# Fitting a minibinder to a helical face of penicillin amidase

How can a small protein complement a surface that is both greasy and charged? This site on Prochlorococcus penicillin amidase is mostly helical, and it sets bulky tryptophans and side-chain-free glycines among arginines and an aspartate. A binder has to follow that uneven contour while compensating any polar groups it shields from water.

The target sequence is: MIRSLLLLQLILTSLPVDARPELGVEENKENSTEITRDTEMINLGRDIGWIDATCSWFGWGHLSLENTKTSISVITEEIEKEHGADMYAWVIERTAKRYPSCKLGLPSL

The starting minibinder, 75 residues long, is: MFNFEKFEKITDFVSKILNQFGEELSGGSSFSKEGFKKIKKVIKKQIKKEDDPFIVAYLVSTLDAIKHLRKLSKN

Computed backbone of the complex, before any changes:
């Protein structure tokens, strides 16, 4: 049903959850190390893209600080769990550098 | 391999596009359907040029986030 497809698309676009991007066929090779790394990089790219867009909206005054903090906190928590503390710190530092106003919405290191 | 140089160029490109069409329509609204369509068209063209899954995911995520943020900003 067309409604079901729209709902699925909205869920994928409105949630920074562990929904794997439907970008490619990672199962062509059953090398678990290669498959795991591709999935990790896809998830990281998705998460950083969401953070950057959120900070752009906040910088333009179109998103409240509270909503900015909430969205970023959820995403960076997942980054720390999946990629570790060094990647978490790197993402926060690069985001603060690119979006100085967004620093108010970033977790403390 | 994570290519920081290419990623920096891609994020600069995305920032320029968002500022151009967001700022261009901010006199009226960066949330206009027309502004979003322009951003979507340009970014989808870039996605077709990319073969790095990380870069593709970043670009796709940018589009998905913009759709969501546009809805939130209208409330």
């Amino acid at each position: 049903m067309i409604r079901s497809l729209l709902l699925l698309q909205l869920i994928l676009t409105s949630l920074p959850v562990d929904a794997r991007p439907e970008l490619g066929v990672e199962e062509n090779k059953e090398n678990s190390t290669e498959i795991t790394r591709d999935t990790e990089m896809i998830n990281l790219g998705r998460d950083i893209g969401w953070i950057d867009a959120t900070c752009s909206w906040f910088g333009w005054g179109h998103l409240s600080l509270e909503n900015t903090k909430t969205s970023i906190s959820v995403i960076t928590e997942e980054i720390e769990k999946e990629h570790g503390a060094d990647m978490y710190a790197w993402v926060i530092e690069r985001t603060a550098k690119r979006y100085p106003s967004c620093k108010l919405g970033l977790p403390s290191l | 391999m994570f290519n920081f140089e290419k990623f920096e160029k891609i994020t600069d490109f995305v920032s320029k596009i968002l500022n151009q069409f967001g700022e261009e329509l901010s006199g009226g609204s960066s949330f206009s359907k027309e502004g979003f369509k322009k951003i979507k068209k340009v970014i989808k063209k870039q996605i077709k040029k990319e073969d790095d899954p990380f870069i593709v995911a970043y670009l796709v995520s940018t589009l998905d986030a913009i759709k969501h943020l546009r809805k939130l900003s209208k409330n």

All structures and binding effects here are inferred by computation, not observed in experiments. Each variant is made from the best design so far, called the working design, and compared with it. Swaps carry forward only when their variant takes over that role.

## Variant 1

Q: Does Ser61→Asp/Leu69→Asn improve binding, or is it a liability?

A: It is predicted to be a severe liability. Binder Ser61 hydrogen-bonds to the backbone of target Arg46 and Trp50 and sits against Gly49, whereas aspartate only rests on Arg46. Binder Leu69 covers target Ala53, Trp57 and Leu63, of which asparagine keeps only Trp57. Either loss could account for the decline.

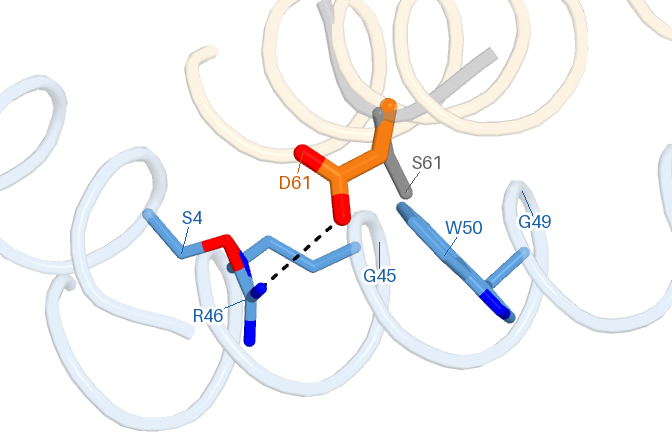
Ser61→Asp is shown with the old side chain in gray, the new one in orange, and target residues including Arg46, Gly49 and Trp50 in blue. Dashes in these pictures mark polar contacts in a single prediction; some don't hold up in repeat predictions, and the text doesn't count them.

## Variant 2

Q: What is the predicted consequence of Ser15→Asp/Phe54→Val/Val60→Ile/Ala65→Leu for target engagement?

A: Probably weaker engagement. Binder Phe54 spans target Met41, Leu44, Gly45 and Ile48, but the shorter valine reaches only Met41. The binder's Asp15 loses serine's hydrogen bond to target Arg98, its position 65 trades target Trp50 for Ala53 and Trp57, and its position 60 still has no lasting partner. The whole binder also shifts, so blame is hard to assign.

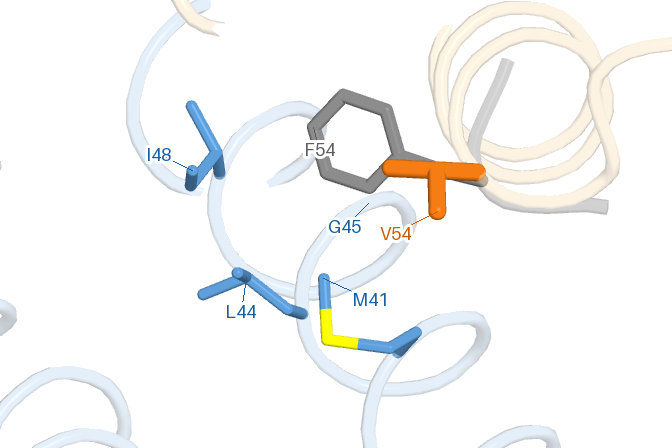
Phe54→Val is shown beside target Met41, Leu44, Gly45 and Ile48.

## Variant 3

Q: What does Val60→Phe do to the binder's affinity for the target?

A: Nothing meaningful; predicted affinity holds steady, and valine stays. Neither side chain touches the target consistently, so the added ring presumably has little to offer the interface.

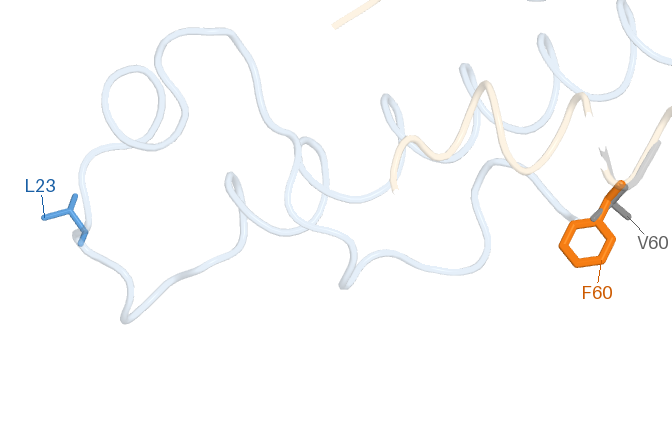
Val60→Phe is shown with target Leu23.

## Variant 4

Q: Is Phe4→Ile/Lys44→Glu expected to increase the binder's affinity?

A: Yes, an increase is expected, and this becomes the working design. Binder position 4 gives up its packing against target Trp90, binder position 44 has no stable contact with either charge, and the binder's Phe2 newly reaches target Leu44. These changes do not clearly explain the gain.

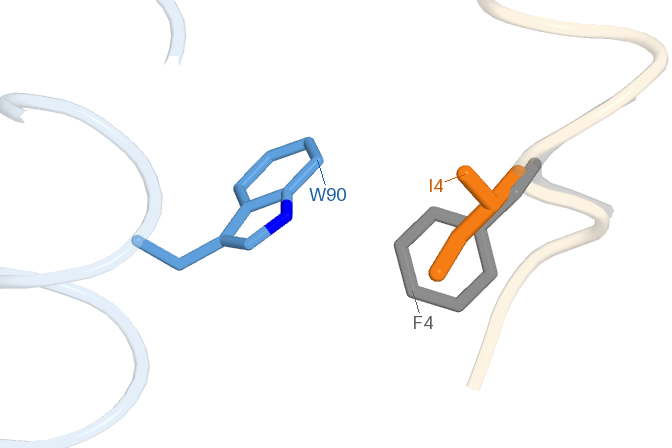
Phe4→Ile is shown with target Trp90.

## Variant 5

Q: Does Phe54→Leu improve binding, or is it a liability?

A: Neither; it is predicted to be neutral and is set aside. Leucine retains target Met41, Leu44 and Gly45 but loses Ile48, while binder Phe7 parts from target Arg94. A sizeable aliphatic group can apparently stand in for the ring.

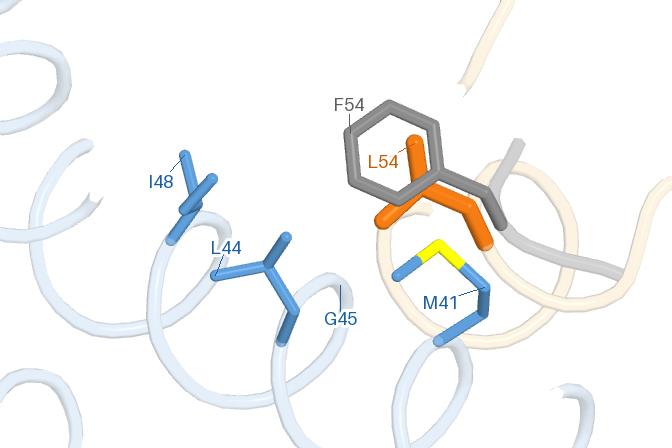
Phe54→Leu is shown beside target Met41, Leu44, Gly45 and Ile48.

## Variant 6

Q: What is the predicted consequence of Phe31→Trp/Phe54→Leu for target engagement?

A: Probably no change, so neither swap is kept. Binder Trp31 lies against target Trp57 and Trp60, just as phenylalanine does, and binder Leu54 again misses target Ile48. Since leucine alone is neutral, the larger ring seems to add nothing.

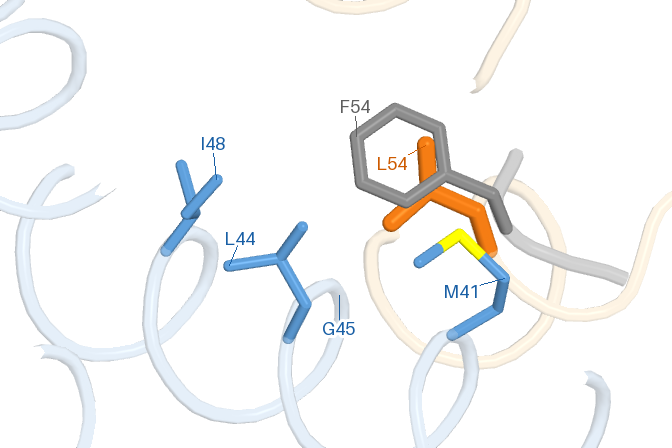
The Phe54→Leu swap of this pair is shown with target Met41, Leu44, Gly45 and Ile48.

## Variant 7

Q: What does Phe2→Met/Thr62→Lys/Ala65→Leu/Ile66→His do to affinity?

A: It lowers the predicted affinity. Binder Met2 keeps target Trp90 but exchanges Met41 and Leu44 for Met87. New hydrogen bonds join binder Lys62 to target Tyr99 and binder His66 to target Trp57, and the leucine adds target Ala53. Elsewhere, the binder's Leu18 and Ser61 lose target Trp60 and Gly49, respectively. The new contacts may not repay the disturbed packing and the cost of stripping water from polar groups.

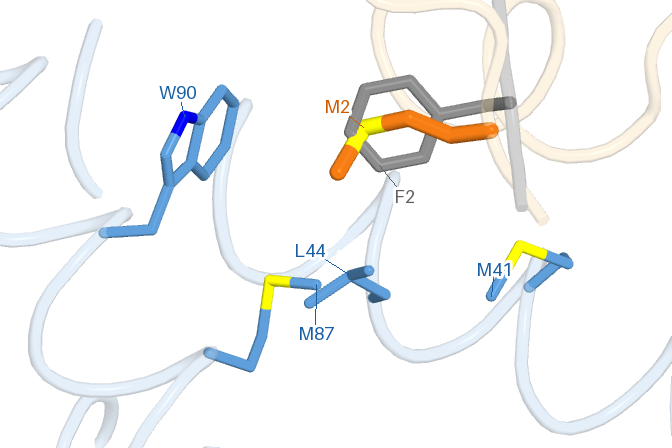
Phe2→Met is shown among target Met41, Leu44, Met87 and Trp90.

## Variant 8

Q: Is Phe2→Lys/Phe54→Glu/Tyr58→Val/Thr62→Ala expected to increase affinity?

A: No; a large decrease is expected. The variant cannot be placed reliably on the target, so its contacts are unknown. In the working design, the rings being replaced cover target Met41, Leu44, Ile48 and Trp90, and binder Tyr58 hydrogen-bonds to target Asp52. Substituting charged or short side chains plausibly dismantles a hydrophobic anchor.

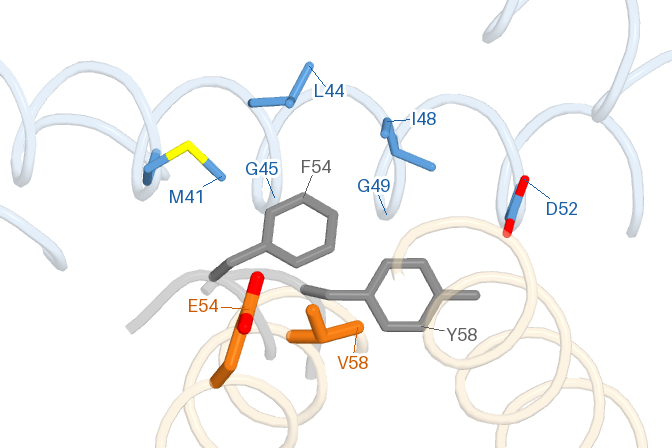
Phe54→Glu/Tyr58→Val is overlaid on the earlier design's pose, near target Met41, Leu44, Ile48 and Asp52.

## Variant 9

Q: Does Thr11→Ala/Phe31→Glu/Phe54→Leu/Ser61→Gly improve binding, or is it a liability?

A: It improves predicted binding, and all four swaps enter the working design. Locally, they shed contacts. Binder Ala11 keeps only the backbone hydrogen bond to target Arg98, the glutamate leaves target Trp57 and Trp60, the leucine misses target Ile48, and the glycine gives up serine's hydrogen bonds.

Elsewhere, binder Glu8 forms salt bridges with target Arg94 and Arg98, and binder Leu25 settles against target Trp57. A better overall fit may outweigh the losses, but no single swap can be credited.

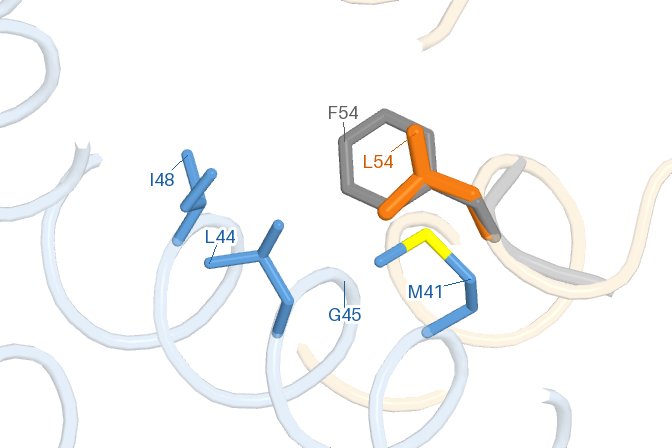
Phe54→Leu, one of the four swaps, is shown with target Met41, Leu44, Gly45 and Ile48.

## Variant 10

Q: What is the predicted consequence of Met1→Asn for target engagement?

A: Probably no change, and methionine stays. It only grazes target Met87, and asparagine finds no regular partner, so little seems to be at stake at this tip of the binder.

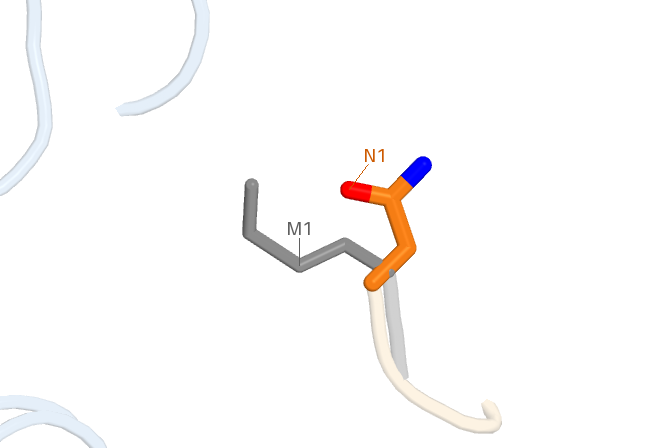
Met1→Asn is shown with the old binder overlaid on the new pose and no target residue near enough to draw.

## Variant 11

Q: What does Gly61→Met/Asp64→Glu do to affinity?

A: It lowers the computed affinity. Methionine presses against target Arg46, Gly49 and Trp50, which glycine merely skims, while the glutamate loses aspartate's contact with Trp50. A long side chain at binder position 61 may hinder the helices' close approach, although this pair does not isolate that effect.

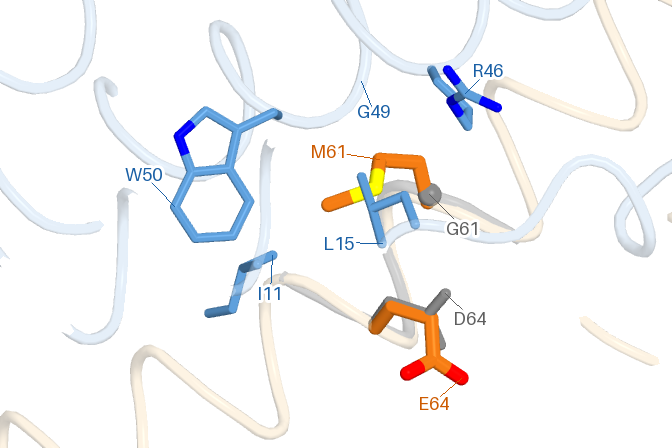
Gly61→Met/Asp64→Glu is shown near target Arg46, Gly49 and Trp50, with the old binder overlaid on the new pose.

## Variant 12

Q: Is Ser26→Pro/Thr62→Ser/Asp64→Val/Arg70→Met expected to increase affinity?

A: No; a steep decrease is expected. Binder Pro26 loses serine's hydrogen bond to target His62. The new serine bonds to the backbone of target Gly49, valine adds target Leu15, and methionine retains target Trp57. However, the binder moves, and its Phe2 and Phe7 lose target Met87 and Trp90, respectively. Proline lacks the backbone hydrogen that helices use and may distort the binder's first helix, though the other swaps could contribute.

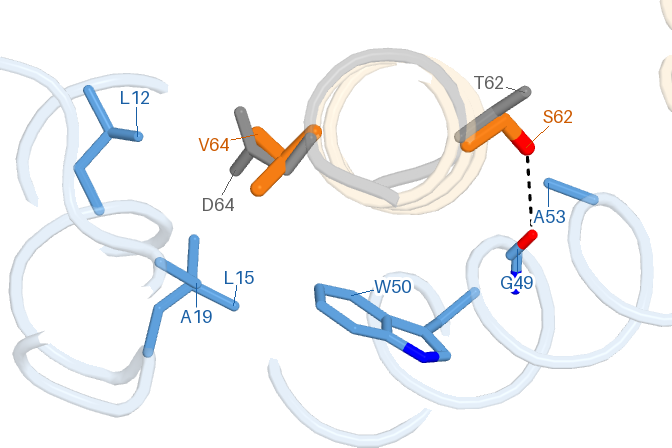
Thr62→Ser/Asp64→Val is shown near target Leu15, Gly49, Trp50 and Ala53, with the old binder overlaid on the new pose.

## Variant 13

Q: Does Ile66→Ala improve binding, or is it a liability?

A: It improves modelled binding and joins the working design. Alanine still touches target Trp57 despite its smaller size. Binder Asn19 gains a hydrogen bond to target Trp60, while the binder's Ser15 and Leu69 lose theirs to target Arg98 and Trp57. Less bulk may let the binder settle more comfortably around the tryptophans, but the contacts alone are inconclusive.

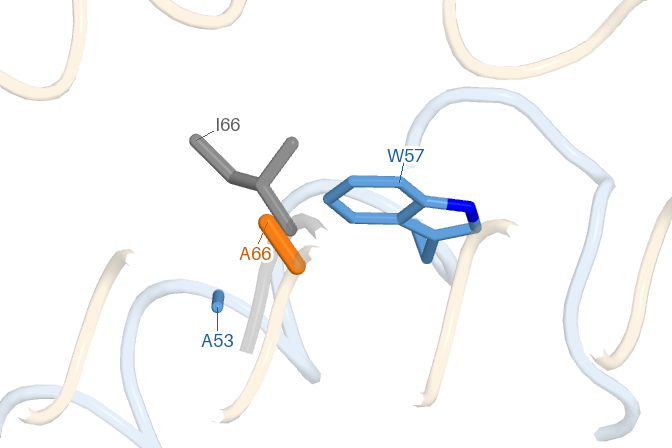
Ile66→Ala is shown beside target Ala53 and Trp57.

## Variant 14

Q: What is the predicted consequence of Ser15→Ala/Ser26→Thr/Thr62→Val/Arg70→Phe for target engagement?

A: Probably weaker engagement. Binder positions 15 and 70 remain at the fringe of the interface, the new threonine keeps target His62, and valine sits more firmly on target Gly49. The binder's Met1 and Phe2 even gain packing, so the contacts leave this decline unexplained.

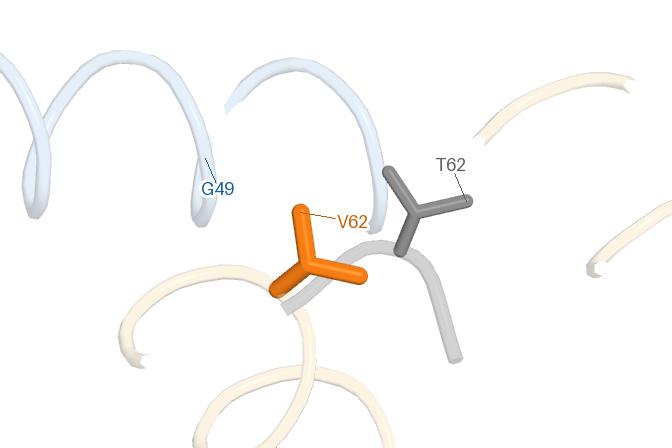
Thr62→Val is shown beside target Gly49.

## Variant 15

Q: What does Leu25→Met/Leu54→Asp do to affinity?

A: It sharply lowers the predicted affinity. Binder Met25 keeps target Trp57 but loses Trp60. Binder Leu54 nestles against target Met41, Leu44 and Gly45, whereas aspartate hardly reaches that patch. A short, charged side chain gets little in return for shedding water there, making it the likelier culprit, though it is not tested alone.

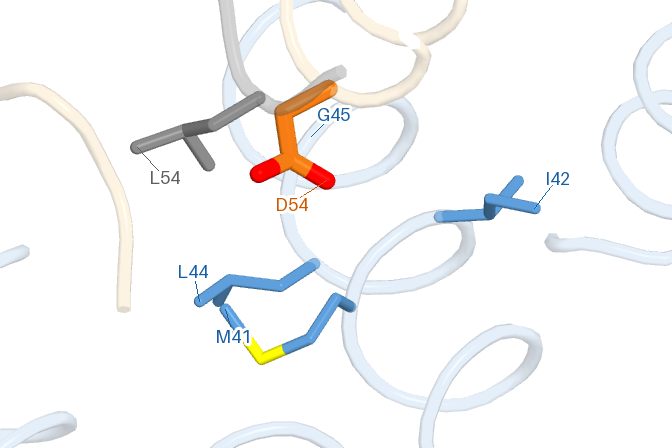
Leu54→Asp is shown with target Met41, Ile42, Leu44 and Gly45.

## Variant 16

Q: Is Leu69→Asp expected to increase affinity?

A: No; a large drop is expected. Leucine fits against the nonpolar side chains of target Ala53, Trp57 and Leu63. Aspartate loses Ala53 and hydrogen-bonds to target Thr54 and Ser71, but these bonds probably cannot pay for putting a charge in greasy surroundings. Farther away, binder Phe7 loses target Trp90, and binder Asn19 loses its hydrogen bond to target Trp60.

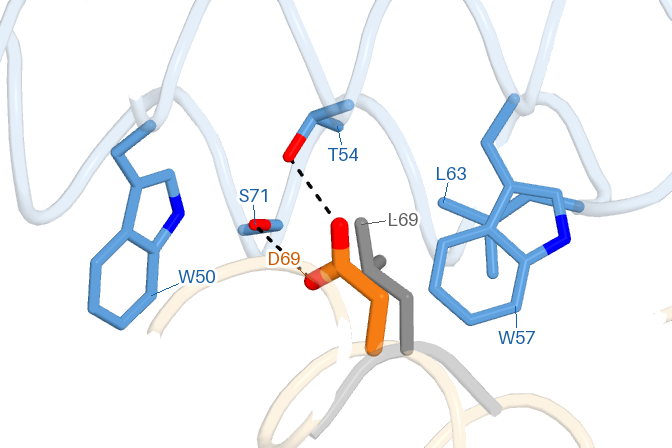
Leu69→Asp is shown among target Thr54, Trp57, Leu63 and Ser71, with the old binder overlaid on the new pose.

## Variant 17

Q: Does Asp64→Glu improve binding, or is it a liability?

A: Neither; the prediction is neutral, and aspartate stays. Both acids lean on target Trp50, so the extra methylene seems tolerated. This points to Gly61→Met as the trouble in variant 11, although the working design has changed since then.

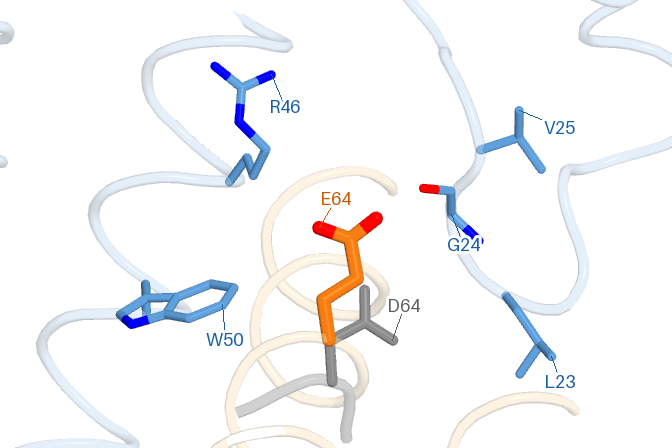
Asp64→Glu is shown with target residues including Arg46 and Trp50.

## Variant 18

Q: What is the predicted consequence of Phe7→Tyr for target engagement?

A: Probably much weaker engagement. Both rings contact target Ile48 and Trp90, while binder Leu54 loses target Leu44 and binder Ser73 gains target His62. Such modest changes hardly explain so large an effect. One possibility is that tyrosine's hydroxyl becomes buried without a hydrogen-bond partner.

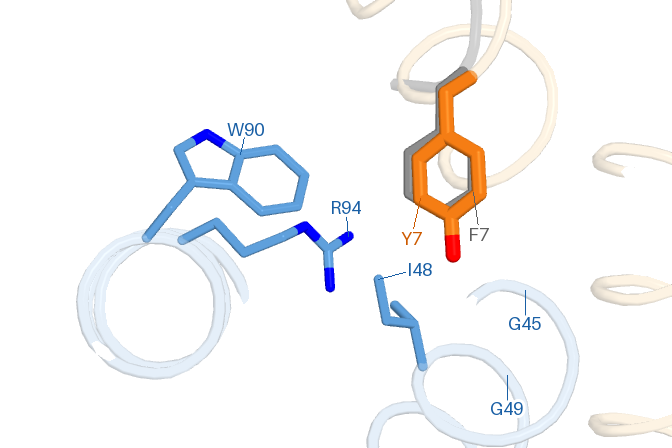
Phe7→Tyr is shown among target Gly45, Ile48, Gly49, Trp90 and Arg94.

## What this target wants from a binder

The best design overall is variant 13, which is predicted to bind far better than the start. It carries Phe4→Ile/Thr11→Ala/Phe31→Glu/Lys44→Glu/Phe54→Leu/Ser61→Gly/Ile66→Ala.

Its sequence is: MFNIEKFEKIADFVSKILNQFGEELSGGSSESKEGFKKIKKVIEKQIKKEDDPLIVAYLVGTLDAAKHLRKLSKN

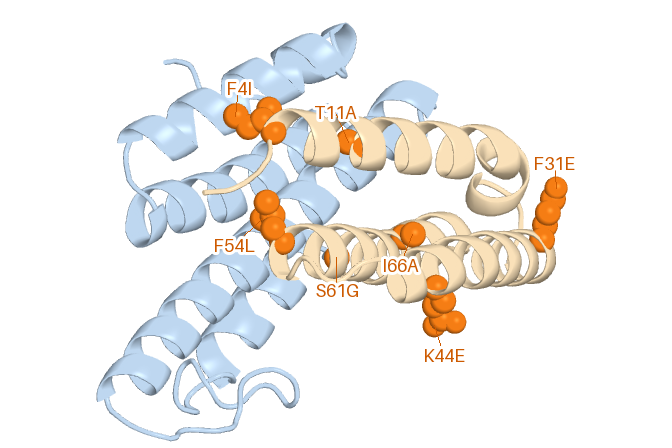
The final complex is shown with the target in pale blue, the binder in pale orange, and the side chains that differ from the start as orange spheres.

The predictions favor nonpolar anchors at binder positions 7, 54 and 69. Phenylalanine at 7 suits target Ile48 and Trp90, leucine or phenylalanine at 54 suits target Met41, Leu44 and Gly45, and leucine at 69 suits target Ala53, Trp57 and Leu63. Along the binder's third helix they also favor small residues: alanine at 66 and, less certainly, glycine at 61 and alanine at 65, positions changed only alongside others.

Further contacts complete the modelled interface, though their individual worth is untested. Binder Tyr58 lies across target Gly45 and Gly49 and hydrogen-bonds to Asp52, while the binder's Glu8 and Asp12 pair with the target's Arg94 and Arg98 patch. Binder Phe2 and Ile4 end up against target Trp90, binder Leu18, Asn19 and Leu25 meet target Trp60, and binder Asp64 and His68 rest on target Trp50.

The predictions argue against an acid at binder position 54 or 69, a hydroxyl on the ring at 7, and probably bulk at 61 or proline at 26. They favor well-matched nonpolar packing, and extra hydrogen bonds do not reliably make up for its loss.